The target is a bacterial Knr4/Smi1-like domain-containing protein.

Target sequence: MLSSKVIEFCQGKGWWHENVPKEYEEALKKLNIDLQSDFAQFYLHADDGPTFYSRHQEIYQICWVMENTVYLEDMTVAQLTLGLPEAYIPLDSFEGEGGFFYNRQTGEVVLVELGESIELFLNGESRPEWPDFNTFLEWYFELKEEKAI

Starting nanobody, numbered sequentially along its chain: EVQLVESGGGVVQPGGSLRLSCAASGFTISDYNMHWVRQAPGKGPEWVSSIIAIGDIILYADSVKGRFTISRDNSKNTLYLQMNSLRPEDTALYYCARTQSLFISGDLAKGGRYYSSQGTLVTVSS

Structure prediction before any mutation:
């Protein structure tokens, strides 16, 4: 399920909570997210307020954003302005010229950047940078393998 | 200095109309994503409408479609919200926001709109 490296990292930061707010479960259900997925396990339990911060970039705490802002409208904007398929949902605010997106059908994460990069993506000519959410989180939080070689 | 000044709020009966204005200074309004957001007493922010700079795409919340019209006048550097067929549930503090981010939730998560803290109050009551 969710990566043990990610769980241990969140515990070390004081972000990991055993009791899950009912509102967070309802937020994920509204997004058609499987509550048993690694994506759901992260967002149900990890909470540092509205966002997480790493690599000089914020990503949403999506459950918090669903409850306290207008996240469904962010999804509509992404579809209409970027041409993204409905399965992709934003992981951040698209600050500047790019943003991260999660595919609810495949579990992949992509970086979408304005310009030629997005055209290649929409034409199926680029590959997702992260095949699943665990790989993305381990990258985002800079979590290395225990041993090189 | 970047400023956004809202005006045009007031008290109106159900079914009435109001036109809100948001005068911008210190930047060119057509270069940014511009939004109307409202907040009713005791509730969180609710997005109302946007003009997205890329492609001049206009978006509305379902609750206001067909009743509200967002527009801008670039010669006056002013954003507008025409509100018709007003209902008691439209009662709120209305404010405009400029965002650099494509998605408005990022700015709301940081404690509200970037450049306006005052807003203009709309009260719909009989």

All structures and binding outcomes here are computed predictions, with no experimental measurements behind them.

## Design 1: S101V/F103W/G106A

Problem: Would S101V/F103W/G106A change how the starting nanobody is predicted to bind?

Solution: Yes, it is predicted to bind far more weakly, so the start remains the parent, the best design so far. In the parent, S101 lies against target S93 and E95, F103 fills a largely hydrophobic pocket, and the G106 backbone hydrogen-bonds to target Y60. The mutant has no reliable bound structure, and no single mutation can be blamed.

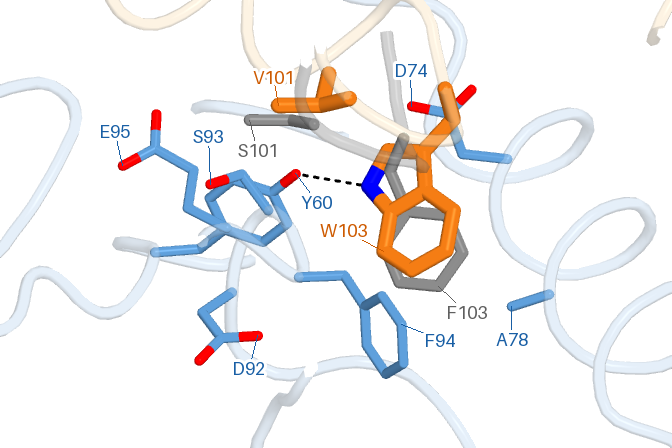
F103W and S101V near target Y60, S93, F94 and E95, with old side chains gray, new ones orange and target residues blue. Here and below, any dashes link polar atoms that lie close in one sampled model; the text goes by what most predictions agree on, which may be fewer bonds.

## Design 2: K110W

Problem: Does the K110W variant lose predicted affinity?

Solution: No, predicted affinity is about the same, and the parent stays. Binder K110 forms a salt bridge with target E58, which tryptophan only grazes. That charge pair appears dispensable here.

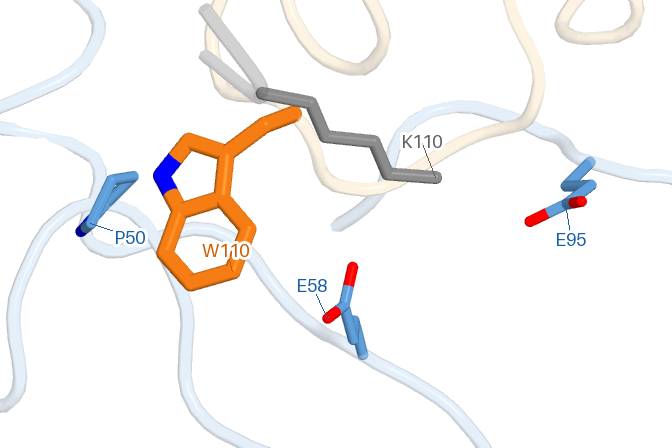
K110W beside target P50, E58 and E95.

## Design 3: F103M

Problem: If the binder carried F103M, would its modelled binding get stronger?

Solution: No, modelled binding would weaken instead, so F103 stays. Its ring nestles among target residues including V77, A78, P90, F94 and F101, while the methionine variant cannot be placed with confidence. A flexible chain probably fills this pocket less well than a flat, rigid ring.

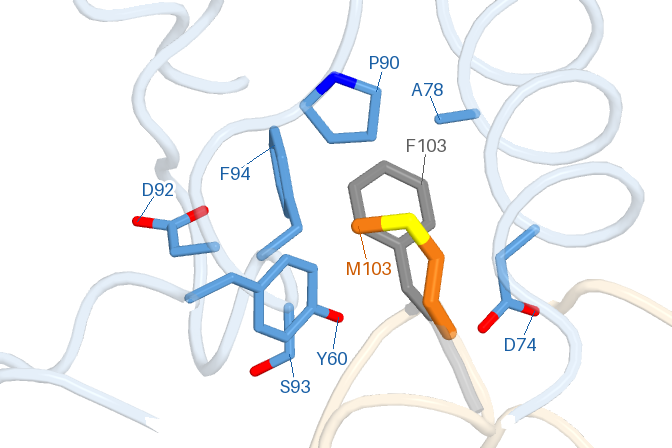
F103M among target D74, A78, P90 and F94.

## Design 4: L108T

Problem: Would L108T make any difference to predicted binding?

Solution: Yes, predicted binding is weaker, and the mutation is dropped. Binder L108 rests on the target loop at T69 and V70. Shorter, more polar threonine may cover that surface poorly, though there is no dependable model of its contacts.

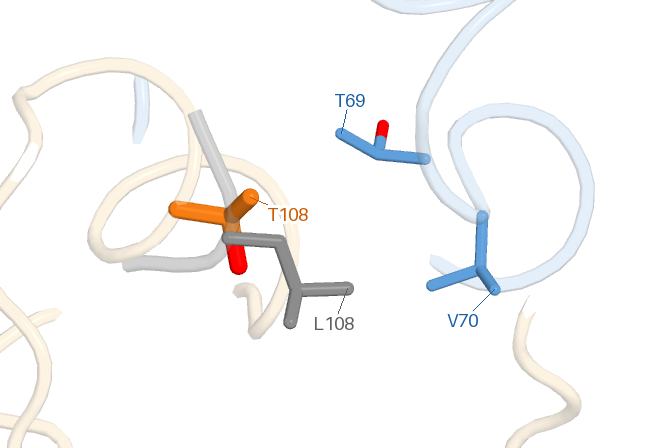
L108T next to target T69 and V70.

## Design 5: I29F/G55K/I57V

Problem: Does I29F/G55K/I57V cost the binder computed affinity?

Solution: No, it brings a large computed gain, and this design becomes the parent. Binder I57 touches T81 on a target helix, whereas V57 meets both L80 and T81. Binder K55 brushes the same pair, where glycine has no lasting contact, and position 29 makes no steady contact either way. A better fit against the helix is plausible, but the three contributions cannot be separated.

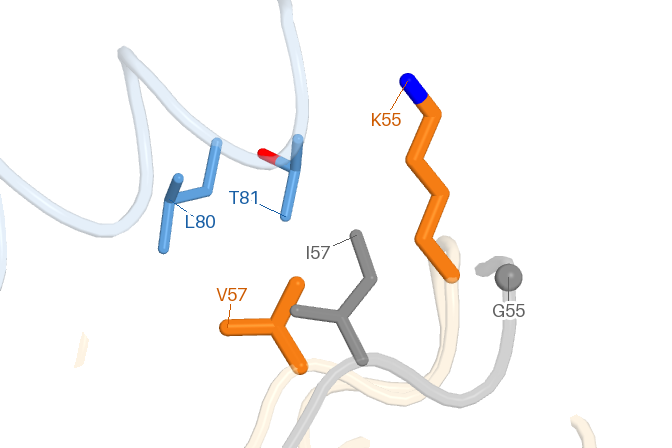
I57V and G55K beside target L80 and T81.

## Design 6: K55P/L59I/L102N

Problem: With K55P/L59I/L102N, would predicted binding strengthen?

Solution: No, it is predicted to weaken sharply, and the parent stands. There, K55 skims target L80 and T81, L59 lies on target T76 and V77, and L102 sits among target V77, L82 and F94. The mutant's placement is uncertain. Polar asparagine may suit that greasy patch badly, but proline's backbone constraint or isoleucine's branching could also matter.

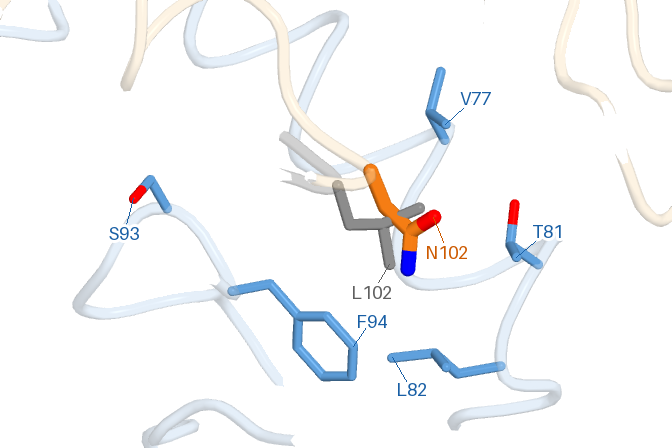
L102N among target V77, L82 and F94.

## Design 7: I54T

Problem: Would I54T leave the nanobody binding any differently in the model?

Solution: Yes, modelled binding is much weaker, so I54 is retained. Isoleucine leans on target T81, while threonine holds no stable contact. Target L80 also trades its contact with binder V57 for one with L59. Position 54 seems to need enough nonpolar bulk to reach the helix.

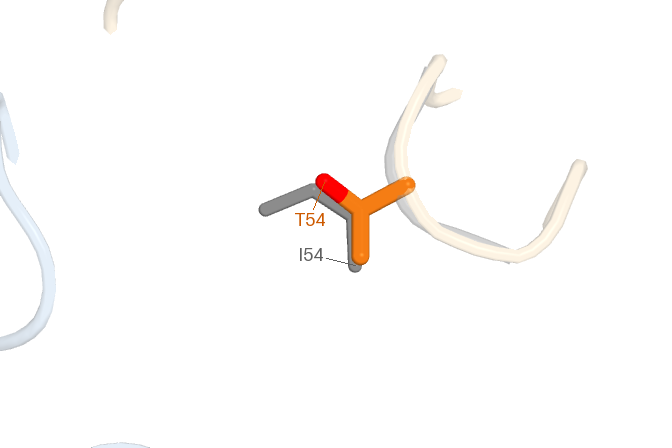
I54T, with the old binder overlaid on the new pose and no target residue near enough to draw.

## Design 8: S101R

Problem: Does the S101R variant give up predicted affinity?

Solution: No, it gains predicted affinity and becomes the parent. Arginine keeps serine's hydrogen bond and packing with target S93, and also reaches target E95 to form a salt bridge. Pairing with this acidic loop residue likely outweighs the loss of a backbone hydrogen bond between binder L102 and target S93.

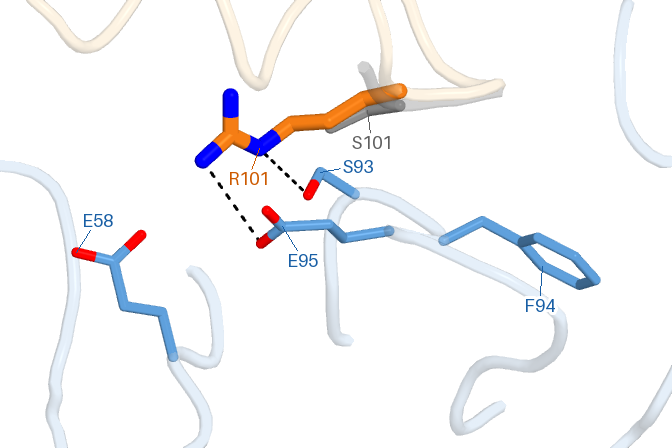
S101R near target E58, S93 and E95.

## Design 9: F103M

Problem: If the current parent carried F103M, would computed binding improve?

Solution: No, computed binding would fall steeply, and phenylalanine stays. Binder F103 still occupies its pocket, with a backbone hydrogen bond to target S93, and methionine again yields no trustworthy complex. A loss in two backgrounds suggests that the pocket cares about shape as well as hydrophobicity.

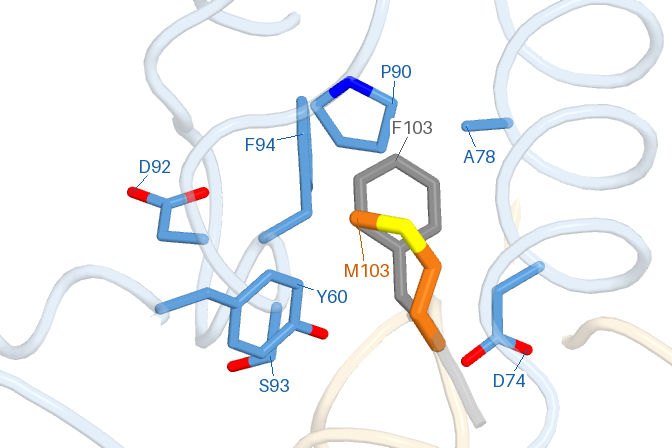
F103M surrounded by target A78, P90, S93 and F94.

## Design 10: K55Y

Problem: Would K55Y alter the expected strength of binding?

Solution: Yes, expected binding is far weaker, so K55 remains. Lysine rests on target T81 in this parent, and tyrosine adds target L82. However, binder I54 loses target T81 and L114, and binder I52 loses target V77, although binder L59 picks up target L80. The ring may win its contact by displacing its neighbours.

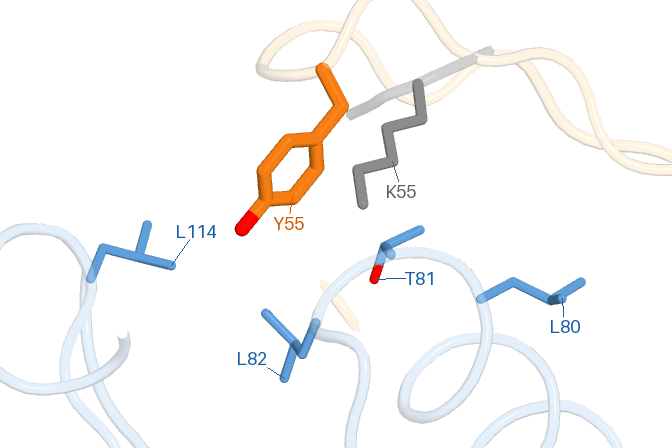
K55Y beside target L80, T81, L82 and L114.

## Design 11: V57W

Problem: Does the V57W variant lose modelled affinity?

Solution: Yes, the modelled loss is large, and V57 is kept. Valine sits against target L80 and T81, while the tryptophan variant finds no convincing bound arrangement. A site that accommodates valine or isoleucine may be too tight for an indole ring.

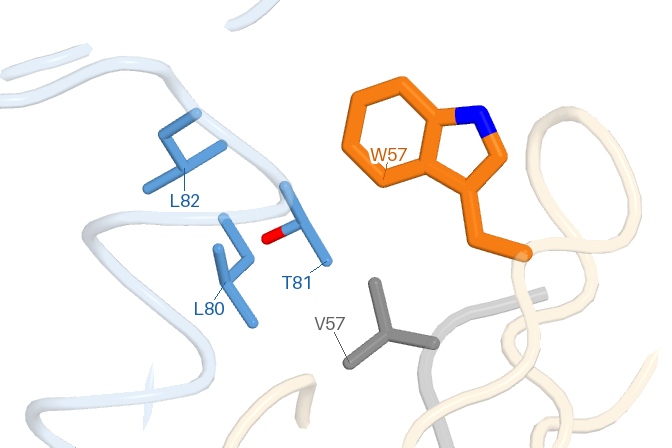
V57W next to target L80, T81 and L82.

## Design 12: L108P

Problem: Would carrying L108P strengthen predicted binding?

Solution: No, predicted binding would weaken greatly, so the parent is unchanged. Leucine touches target T69 and V70, while proline meets target Y60 and V65. Binder R101 and F103 lose hydrogen bonds to target S93, as does binder L102 to target F94. Binder I104 gains contact with target E73, but binder D107 approaches the like-charged target E58. Proline probably reshapes the whole binding loop.

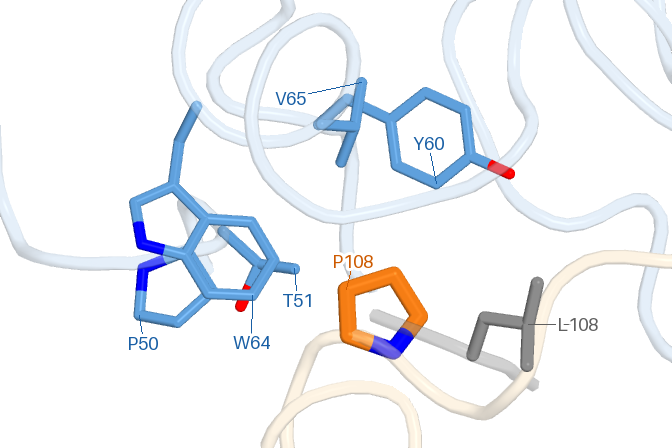
L108P near target Y60, W64 and V65, with the old binder overlaid on the new pose.

## Design 13: A53W

Problem: Would A53W shift computed binding either way?

Solution: Yes, computed binding is stronger, making this the new parent. Alanine has no persistent contact, whereas tryptophan reaches target L114, plausibly burying more nonpolar surface. Elsewhere, binder A109 settles on target W64 and binder L108 leaves target T69 and V70, so the gain may not be purely local.

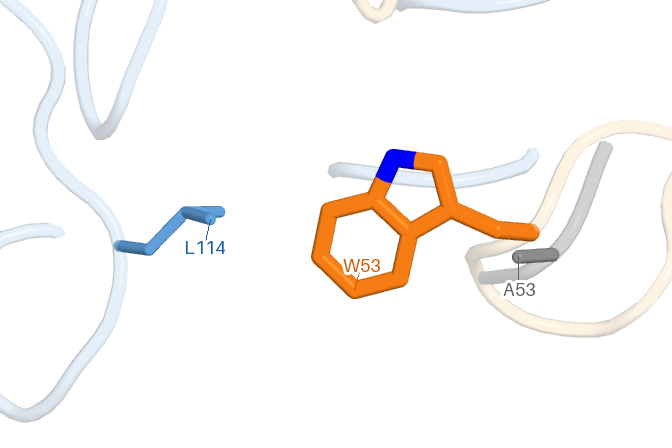
A53W beside target L114.

## Design 14: I54L/R101Y/L102R

Problem: Is predicted affinity lost with I54L/R101Y/L102R?

Solution: Yes, predicted affinity drops heavily, and none of the mutations is kept. In the parent, I54 touches target T81 and L114, R101 pairs with target E58 and E95, and L102 contacts target V77, L82 and F94. The mutant cannot be positioned reliably. Removing a charge from acidic partners and adding one at a hydrophobic patch are both plausible causes, though neither is tested alone.

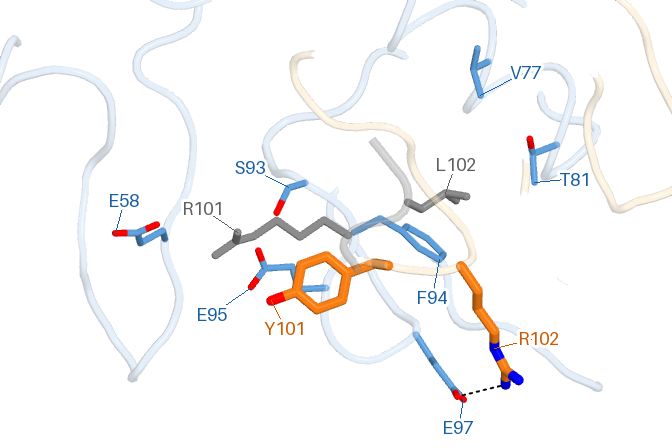
R101Y and L102R near target E58, V77, F94 and E95.

## Design 15: R101N/I104R/K110N

Problem: If the binder carried R101N/I104R/K110N, would modelled binding tighten?

Solution: No, modelled binding would weaken, and the parent stays. Binder N101 keeps the hydrogen bond to target S93 but loses the salt bridges to E58 and E95, and binder N110 hardly reaches target E58. Binder R104 retains isoleucine's contacts and adds a salt bridge to target E73. Binder W47 and I52 lose packing, while L108 regains its packing and L102 a hydrogen bond. The losses seem to outweigh the gains, but each mutation's share is unknown.

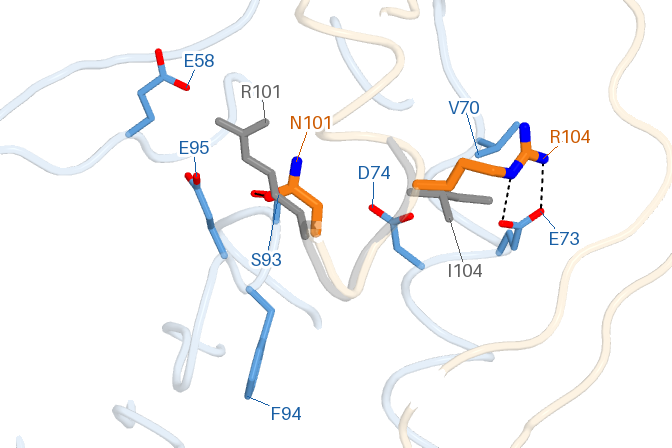
R101N and I104R near target E58, V70, E73 and E95.

## What the predictions favor

The best overall is design 13, which carries I29F/A53W/G55K/I57V/S101R and is predicted to bind far better than the start.

Final sequence: EVQLVESGGGVVQPGGSLRLSCAASGFTFSDYNMHWVRQAPGKGPEWVSSIIWIKDVILYADSVKGRFTISRDNSKNTLYLQMNSLRPEDTALYYCARTQRLFISGDLAKGGRYYSSQGTLVTVSS

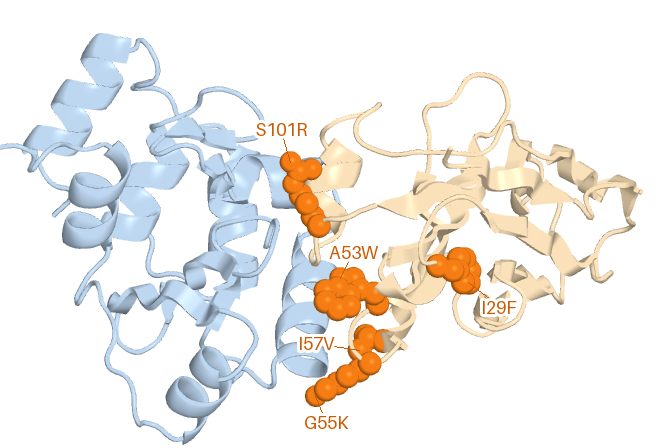
The final complex, with the target pale blue, the binder pale orange and side chains that differ from the start as orange spheres.

The predictions favor a hydrophobic centre, with binder F103 in the pocket around target A78, P90 and F94, and binder L102 alongside. Hydrogen bonds flank it, from binder I104 and S105 to target D74 and from binder G106 to target Y60, though their value is not tested separately. A long, positive side chain suits binder position 101, facing target E58 and E95, while the charge at binder position 110 appears optional.

Along the target helix from T76 to T81, and at nearby L114, the favored binder offers nonpolar side chains of matched size: a large aromatic at 53, isoleucine at 54 and compact valine at 57.

The predictions disfavor methionine at binder position 103, threonine at 54 or 108, proline at 108, and bulky aromatics at 55 or 57. Polar or charged residues at 102 also look risky, although they appear only alongside other mutations.